Designing a nanobody against a bacterial SnoaL-like protein

Target, a bacterial SnoaL-like domain-containing protein: MQRSLELCAVIAAWFDSVAYGDSSWVDRHVSRQAGVRLVGTDQDEGLVGEAVLAFLREEVEAMGRVVQVWLSHVEAYQEGDVGWGLAHPTLTLPNGKQFSPRWSAVFHREDGAWKLVQLHASVRIPNEELLGMAITG

Starting nanobody, numbered sequentially along the chain: QVQLQESGGGLVQAGGSLRLSCAASGYTVSLRDMGWYRQAPGKEREFVAAIKSSGSTEYADSVKGRFTISRDNAKNTVYLQMNSLKPEDTAVYYCAAITGFLVPYAYWGQGTQVTVSS

Computed backbone of the complex, before any changes:
Amino acid sequence: MQRSLELCAVIAAWFDSVAYGDSSWVDRHVSRQAGVRLVGTDQDEGLVGEAVLAFLREEVEAMGRVVQVWLSHVEAYQEGDVGWGLAHPTLTLPNGKQFSPRWSAVFHREDGAWKLVQLHASVRIPNEELLGMAITG
Amino acid sequence: QVQLQESGGGLVQAGGSLRLSCAASGYTVSLRDMGWYRQAPGKEREFVAAIKSSGSTEYADSVKGRFTISRDNAKNTVYLQMNSLKPEDTAVYYCAAITGFLVPYAYWGQGTQVTVSS
């Protein structure tokens, strides 16, 4: 496997799209193949294929110019037409609260472009917070 | 911008019924976990019901068998059918749309008052 600066740039551009509410990244860089999937908490069920694109467009547009995004780390690797990477974003919400999810993704090269095929974002939440509240806001 | 608008609250006698509506814009209700929460005066907001993006539903024990959450995807609206209402159901009812993926955050409506008289 080898490092991929091209894929690092694609990943960084995702966080730019989130910061500015420009969902065109989703159109350029999310695969439309049947294997496309979001993986996370309860929200990944039923989100395959075209539903992933619709979901991600809505997330980008909802967060655009609402959150501030700082990307402290990005790395990516490839083996043939398969690529993968991770990123360390920090998002600042309008109330000043900061949030640093774990972000990882798998890409497939389709027609000369890197297309997202799996996205996983997660957070560390203390057990007592999870068990004491049904939803955080 | 995500916006949630609740309606359908009011005053009803014990044993009666109400149907709450939550019209959403900015989010597609079928792609999200949507929920109803309630808050009585002097108490913390508590979970009532949820409908997952998959269509699966969950209920608080205190409302099981009496309340039904549903959605109409064409109207982008979530409903809470409340039957066999009791005075202890008196609260402000809030609709919630869960952002999920990058940020564990919920968008809340302004709430609709439900008052159940004995």

All structures and binding effects described here are computed predictions, and none is an experimental measurement.

1. Changing V to G at position 103, in CDR3, gives a better predicted binder than the start, and it becomes the reference, the design on which further edits build. Valine rests against target M63, L91 and L93, whereas glycine only grazes T41 and L93. Binder G100 gains a backbone hydrogen bond to target T41, so a more flexible loop may settle more favorably.

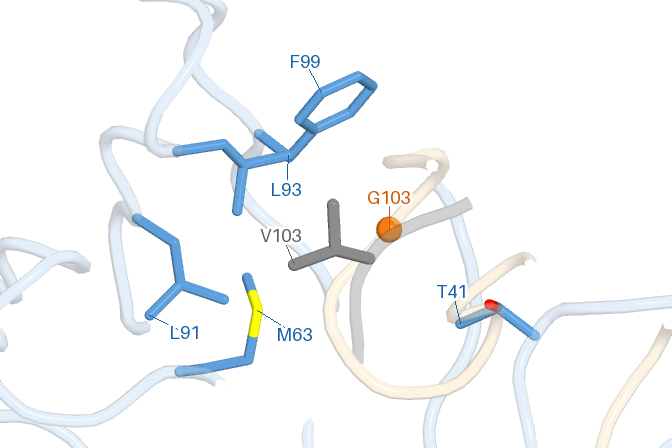
V to G at position 103 near target T41, M63, L91 and L93, with the old side chain gray, the new orange and target residues blue. Each close-up shows one of several predicted models, with close polar atoms joined by dashes; the text follows the consensus of the predictions, so the two can differ.

2. Y to F at position 105 is inferior by the score. Tyrosine contacts target M63, L93, P94 and N95, while phenylalanine keeps only L93. In this version of the loop, the hydroxyl may help position the ring.

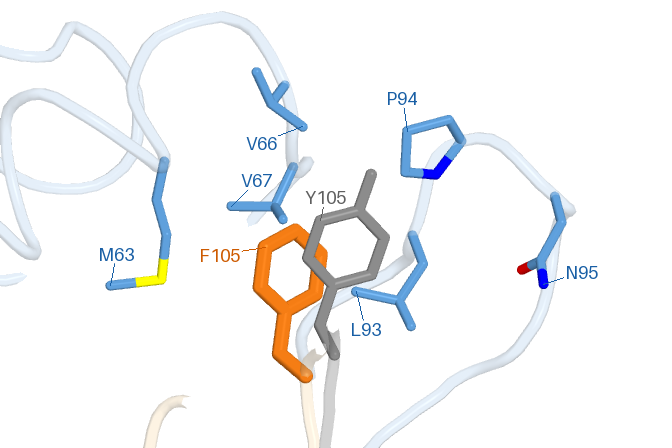
Y to F at position 105, with target M63, L93, P94 and N95.

3. G to S at position 26, S to R at 53 and G to D at 100 are together superior by the score, and all carry forward. Position 26 stays peripheral, but the arginine reaches target L47. The aspartate fits against target G40, T41 and D42 and hydrogen bonds to the T41 backbone. Better coverage of these loops may explain the gain, though no edit is isolated.

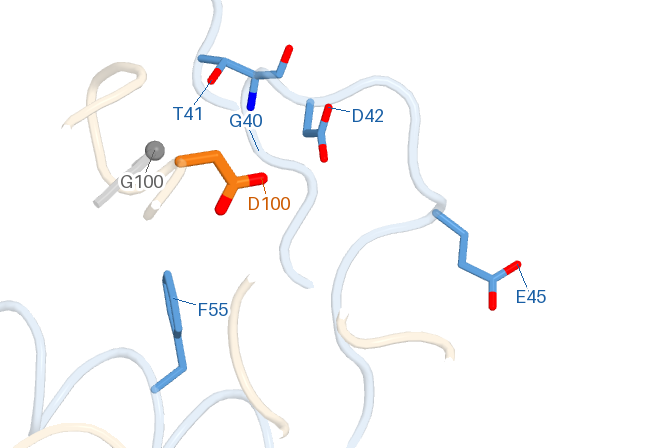
G to D at position 100, beside target G40, T41 and D42.

4. F to R at position 101 makes a far poorer predicted binder. Phenylalanine lies among target W14, V18, F55, L56, E59 and M63, and the arginine design cannot be placed reliably. Burying a charge in this mostly nonpolar patch is probably costly.

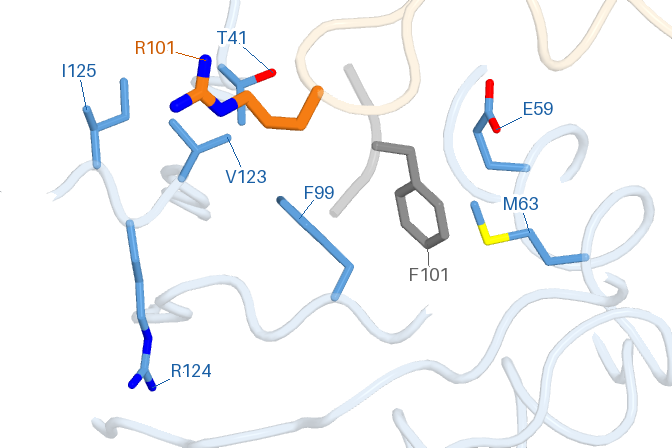
F to R at position 101, overlaid on the earlier pose, with target E59, M63 and F99.

5. With R to T at position 53, D to A at 100 and F to S at 101, the design is far inferior by the score. Threonine hydrogen bonds to the target D44 backbone and serine to target E59. However, the ring's broad packing and the aspartate's hold on target T41 disappear, which likely outweighs the new bonds.

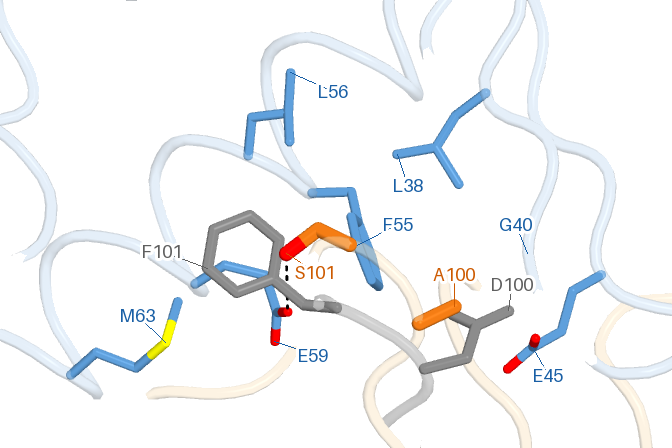
F to S at position 101 and D to A at 100, with target E45, F55 and E59.

6. D to E at position 100 yields a poorer predicted binder. Glutamate keeps the packing and hydrogen bonds to the backbone of target D42 as well as T41. Its longer side chain also brings negative charge near that of D42, so repulsion may cost more than the added bond returns.

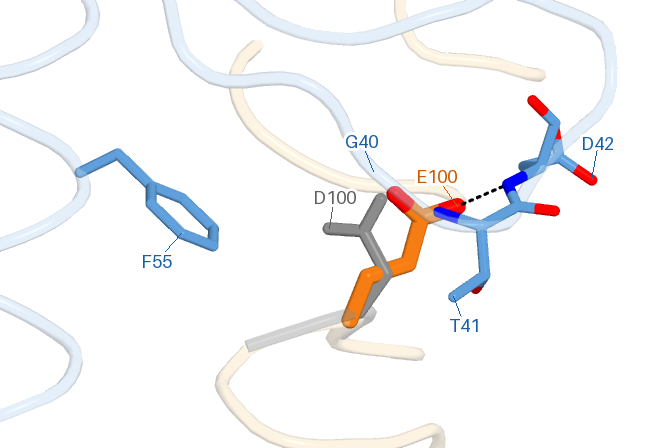
D to E at position 100, with target G40, T41 and D42.

7. Y to W at position 27, L to F at 31 and Y to S at 105 give a much poorer predicted binder. In the reference, binder Y27 hydrogen bonds to target E59, binder L31 meets target A54 and F55, and binder Y105 touches target L93. The new design has no dependable placement, so contacts cannot tell us which edit is responsible.

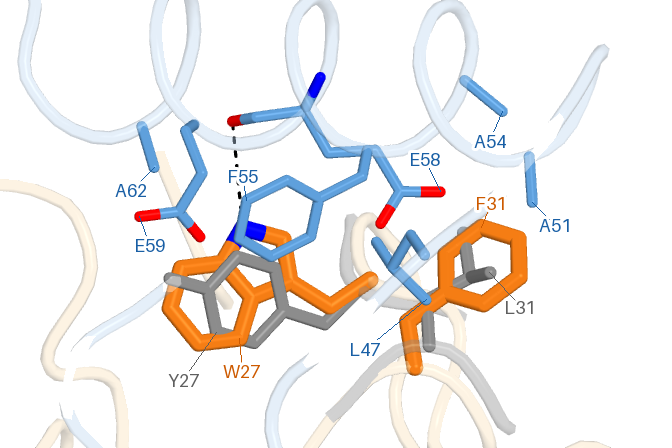
L to F at position 31 and Y to W at 27, with target A54, F55, E58 and E59.

8. Combining L to F at position 31, D to N at 33 and Y to V at 107 is far inferior by the score. Asparagine replaces a like-charge approach with hydrogen bonds to target D42 and E45. Phenylalanine trades target L47 and A51 for E58, and position 107 has little contact to lose. Binder Y27 and D100 lose their hydrogen bonds, suggesting that a local gain comes with disruption elsewhere.

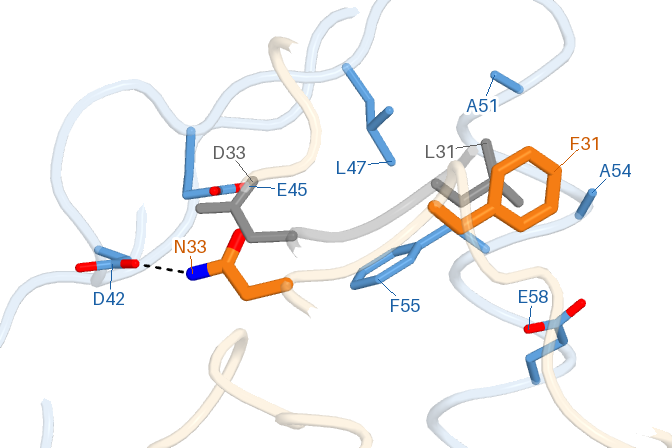
L to F at position 31 and D to N at 33, with target D42, E45, F55 and E58.

9. S to Y at position 26, T to R at 28 and D to K at 100 produce a far poorer predicted binder. Tyrosine adds little, while arginine and lysine form salt bridges with target E58 and D42, respectively. Yet the nanobody shifts, and its F101 leaves target W14, V18 and E59 for L38 and L119. The charge pairs apparently do not compensate for the altered fit.

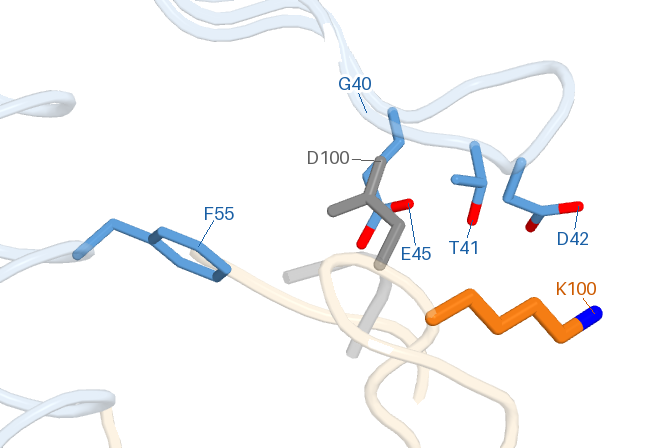
D to K at position 100, with target T41, D42 and E45.

10. F to L at position 101, L to F at 102 and Y to F at 105 make a better predicted binder, the new reference. Binder L101 retains target W14, F55, L56 and E59. Position 102, previously against only target L91 and P101, adds W14, F15, V18, M63 and W103. Binder F105 adds target F99, while binder D100 loses its side-chain hydrogen bond. Fuller occupation of the hydrophobic pocket plausibly drives the gain, but the edits share the credit.

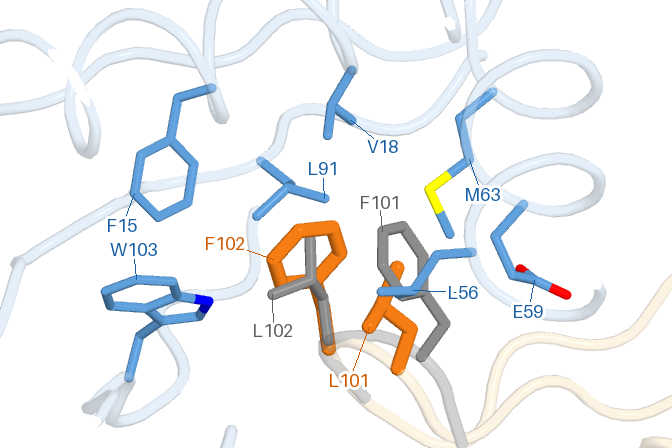
L to F at position 102 and F to L at 101, with target F15, V18, L56 and W103.

11. P to S at position 104 is inferior by the score. Both residues make only glancing contact with the target, so contacts do not explain the result. Proline's restricted backbone may help shape CDR3.

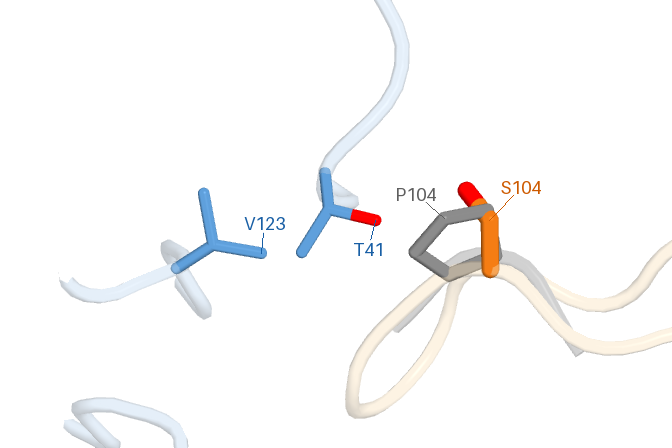
P to S at position 104, near target T41 and V123.

12. D to S at position 100 leaves a far poorer predicted binder. Serine preserves the backbone hydrogen bonds to target T41 and contact with D42, but loses the packing against G40 and T41. Aspartate's fit seems to matter more than its unfavorable closeness to target D44.

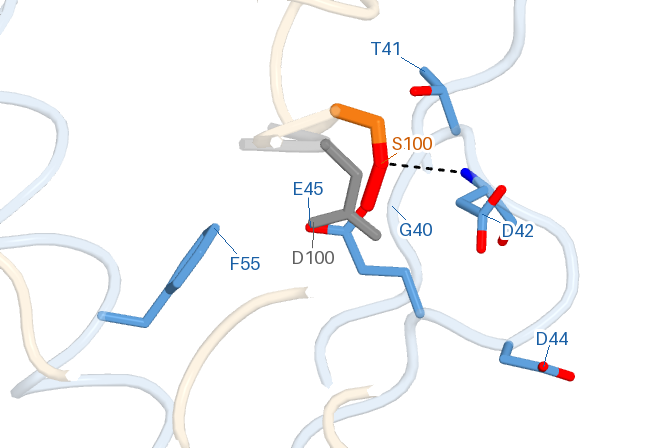
D to S at position 100, with target G40, T41, D42 and D44.

13. R to L at position 32, R to G at 53 and D to E at 100 are far inferior by the score, and no trustworthy complex emerges. The edits remove the salt bridges from binder R32 to target E58 and E59, and from binder R53 to target D44. Losing both positive charges against an acidic surface probably compounds the glutamate penalty seen in design 6.

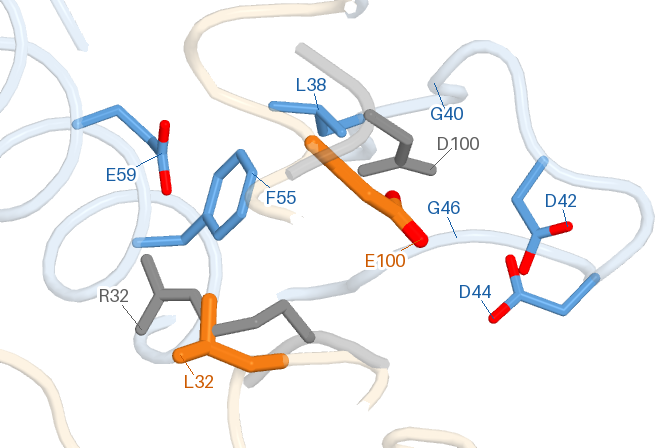
D to E at position 100 and R to L at 32, overlaid on the earlier pose, with target D42, F55 and E59.

14. L to F at position 31, now alone, gives a poorer predicted binder. The ring keeps leucine's contacts with target A54 and F55 and adds A51 and E58. These contacts do not account for the decline, though a rigid ring may sit less comfortably against the helix.

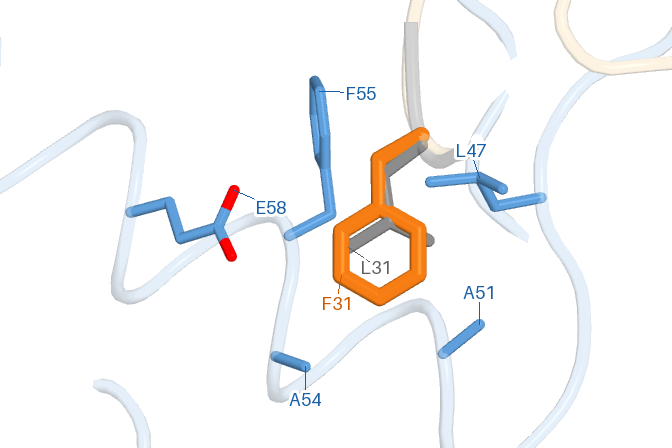
L to F at position 31, with target A51, A54, F55 and E58.

15. Y to K at position 27, F to I at 102 and P to V at 104 result in a much poorer predicted binder whose placement is uncertain. It lacks the tyrosine that bonds to target E59, the ring that reaches target W14 and W103, and the proline favored in design 11. Any of these losses could contribute.

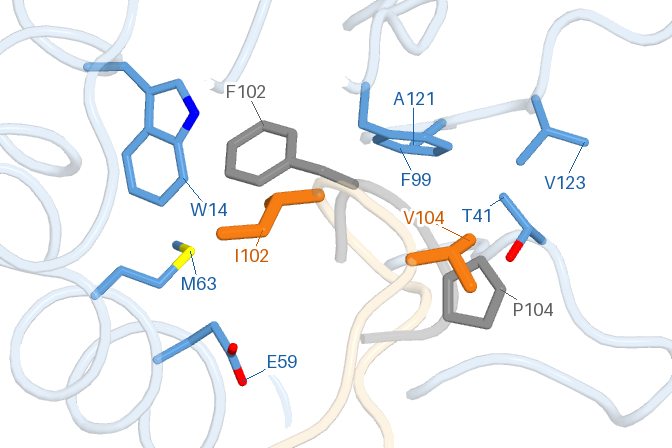
F to I at position 102 and P to V at 104, with target W14, T41, M63 and V123.

16. The design with R to K at position 53, D to Y at 100 and G to V at 103 is far inferior by the score. Lysine keeps target L47 but loses the D44 salt bridge, and tyrosine merely brushes target D42. Valine gains target F99 as binder F105 loses it. A loosened hold on the target's acidic loop is a likely cause.

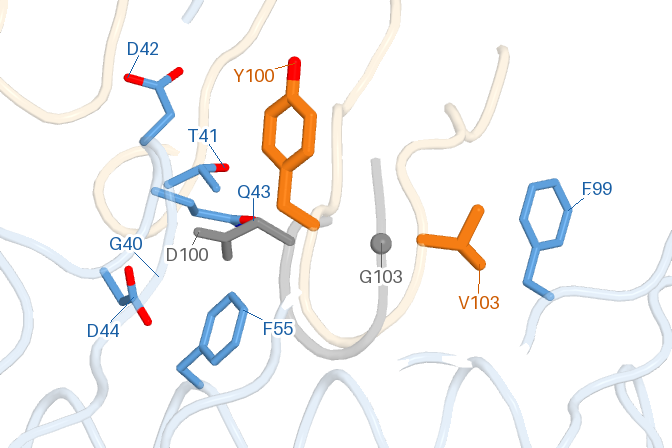
D to Y at position 100 and G to V at 103, with target T41, D42 and F99.

17. Y to L at position 27, K to R at 52 and L to P at 101 make a far poorer predicted binder. Position 27 loses its hydrogen bond to target E59, and the salt bridge from 52 moves from target D42 to D44. Proline gives up target W14, L56 and E59. It may also distort CDR3, since neighboring binder D100 loses its backbone bonds to target T41.

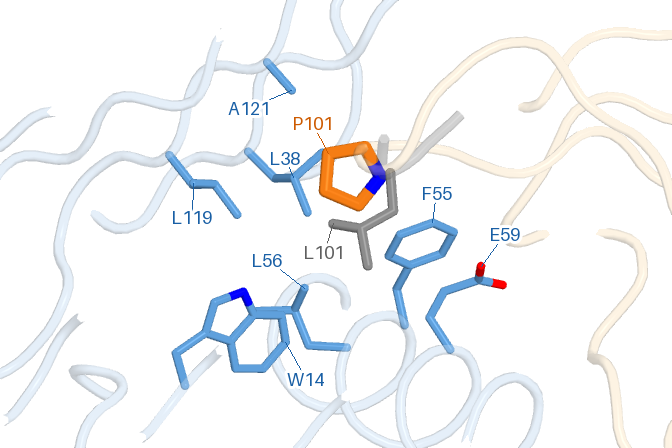
L to P at position 101, with target W14, F55, L56 and A121.

18. Y to F at position 27, R to Y at 53 and F to L at 102 are inferior by the score. Phenylalanine preserves the packing but cannot hydrogen bond to target E59. Tyrosine exchanges the salt bridge with target D44 for a bond to the G46 backbone. Leucine no longer reaches target W14, F15, P101 or W103. Each edit gives something up, and their effects cannot be separated.

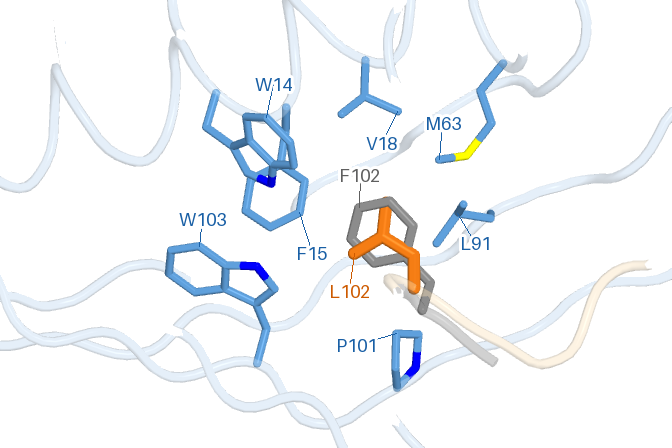
F to L at position 102, with target W14, F15, L91 and W103.

The best overall is design 10, a far better predicted binder than the start, with a confidently modelled interface. It carries S26, R53, D100, L101, F102, G103 and F105, accumulated from designs 1, 3 and 10.

Final sequence: QVQLQESGGGLVQAGGSLRLSCAASSYTVSLRDMGWYRQAPGKEREFVAAIKRSGSTEYADSVKGRFTISRDNAKNTVYLQMNSLKPEDTAVYYCAAITDLFGPFAYWGQGTQVTVSS

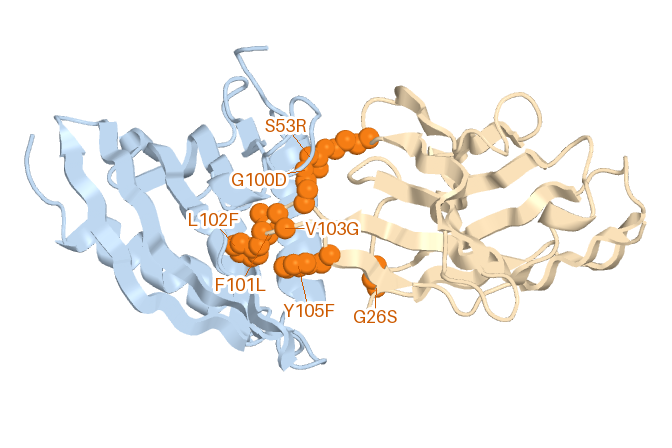
The final complex, with the target pale blue, the binder pale orange and side chains that differ from the start as orange spheres.

The predictions favor a binder that fills the hydrophobic pocket around target W14 from CDR3, with a sizable nonpolar residue at 101 and an aromatic ring at 102. Binder G103 and P104 are preferred despite little contact, probably for loop shape. Binder F105 covers target L93 and F99, though it is favored only alongside L101 and F102. At position 100, aspartate suits the target's G40 to D42 stretch better than glutamate or serine.

Around this core, the predictions favor partners for the target's acidic residues: binder R32 for E58 and E59, K52 for D42 and R53 for D44, with hydrogen bonds from binder Y27 and T28. Support for these comes from contacts and combined edits, so it is less direct. The changes to avoid are a charged or small polar residue at 101, proline there, phenylalanine at 31, and new polar contacts bought at the expense of the core's fit.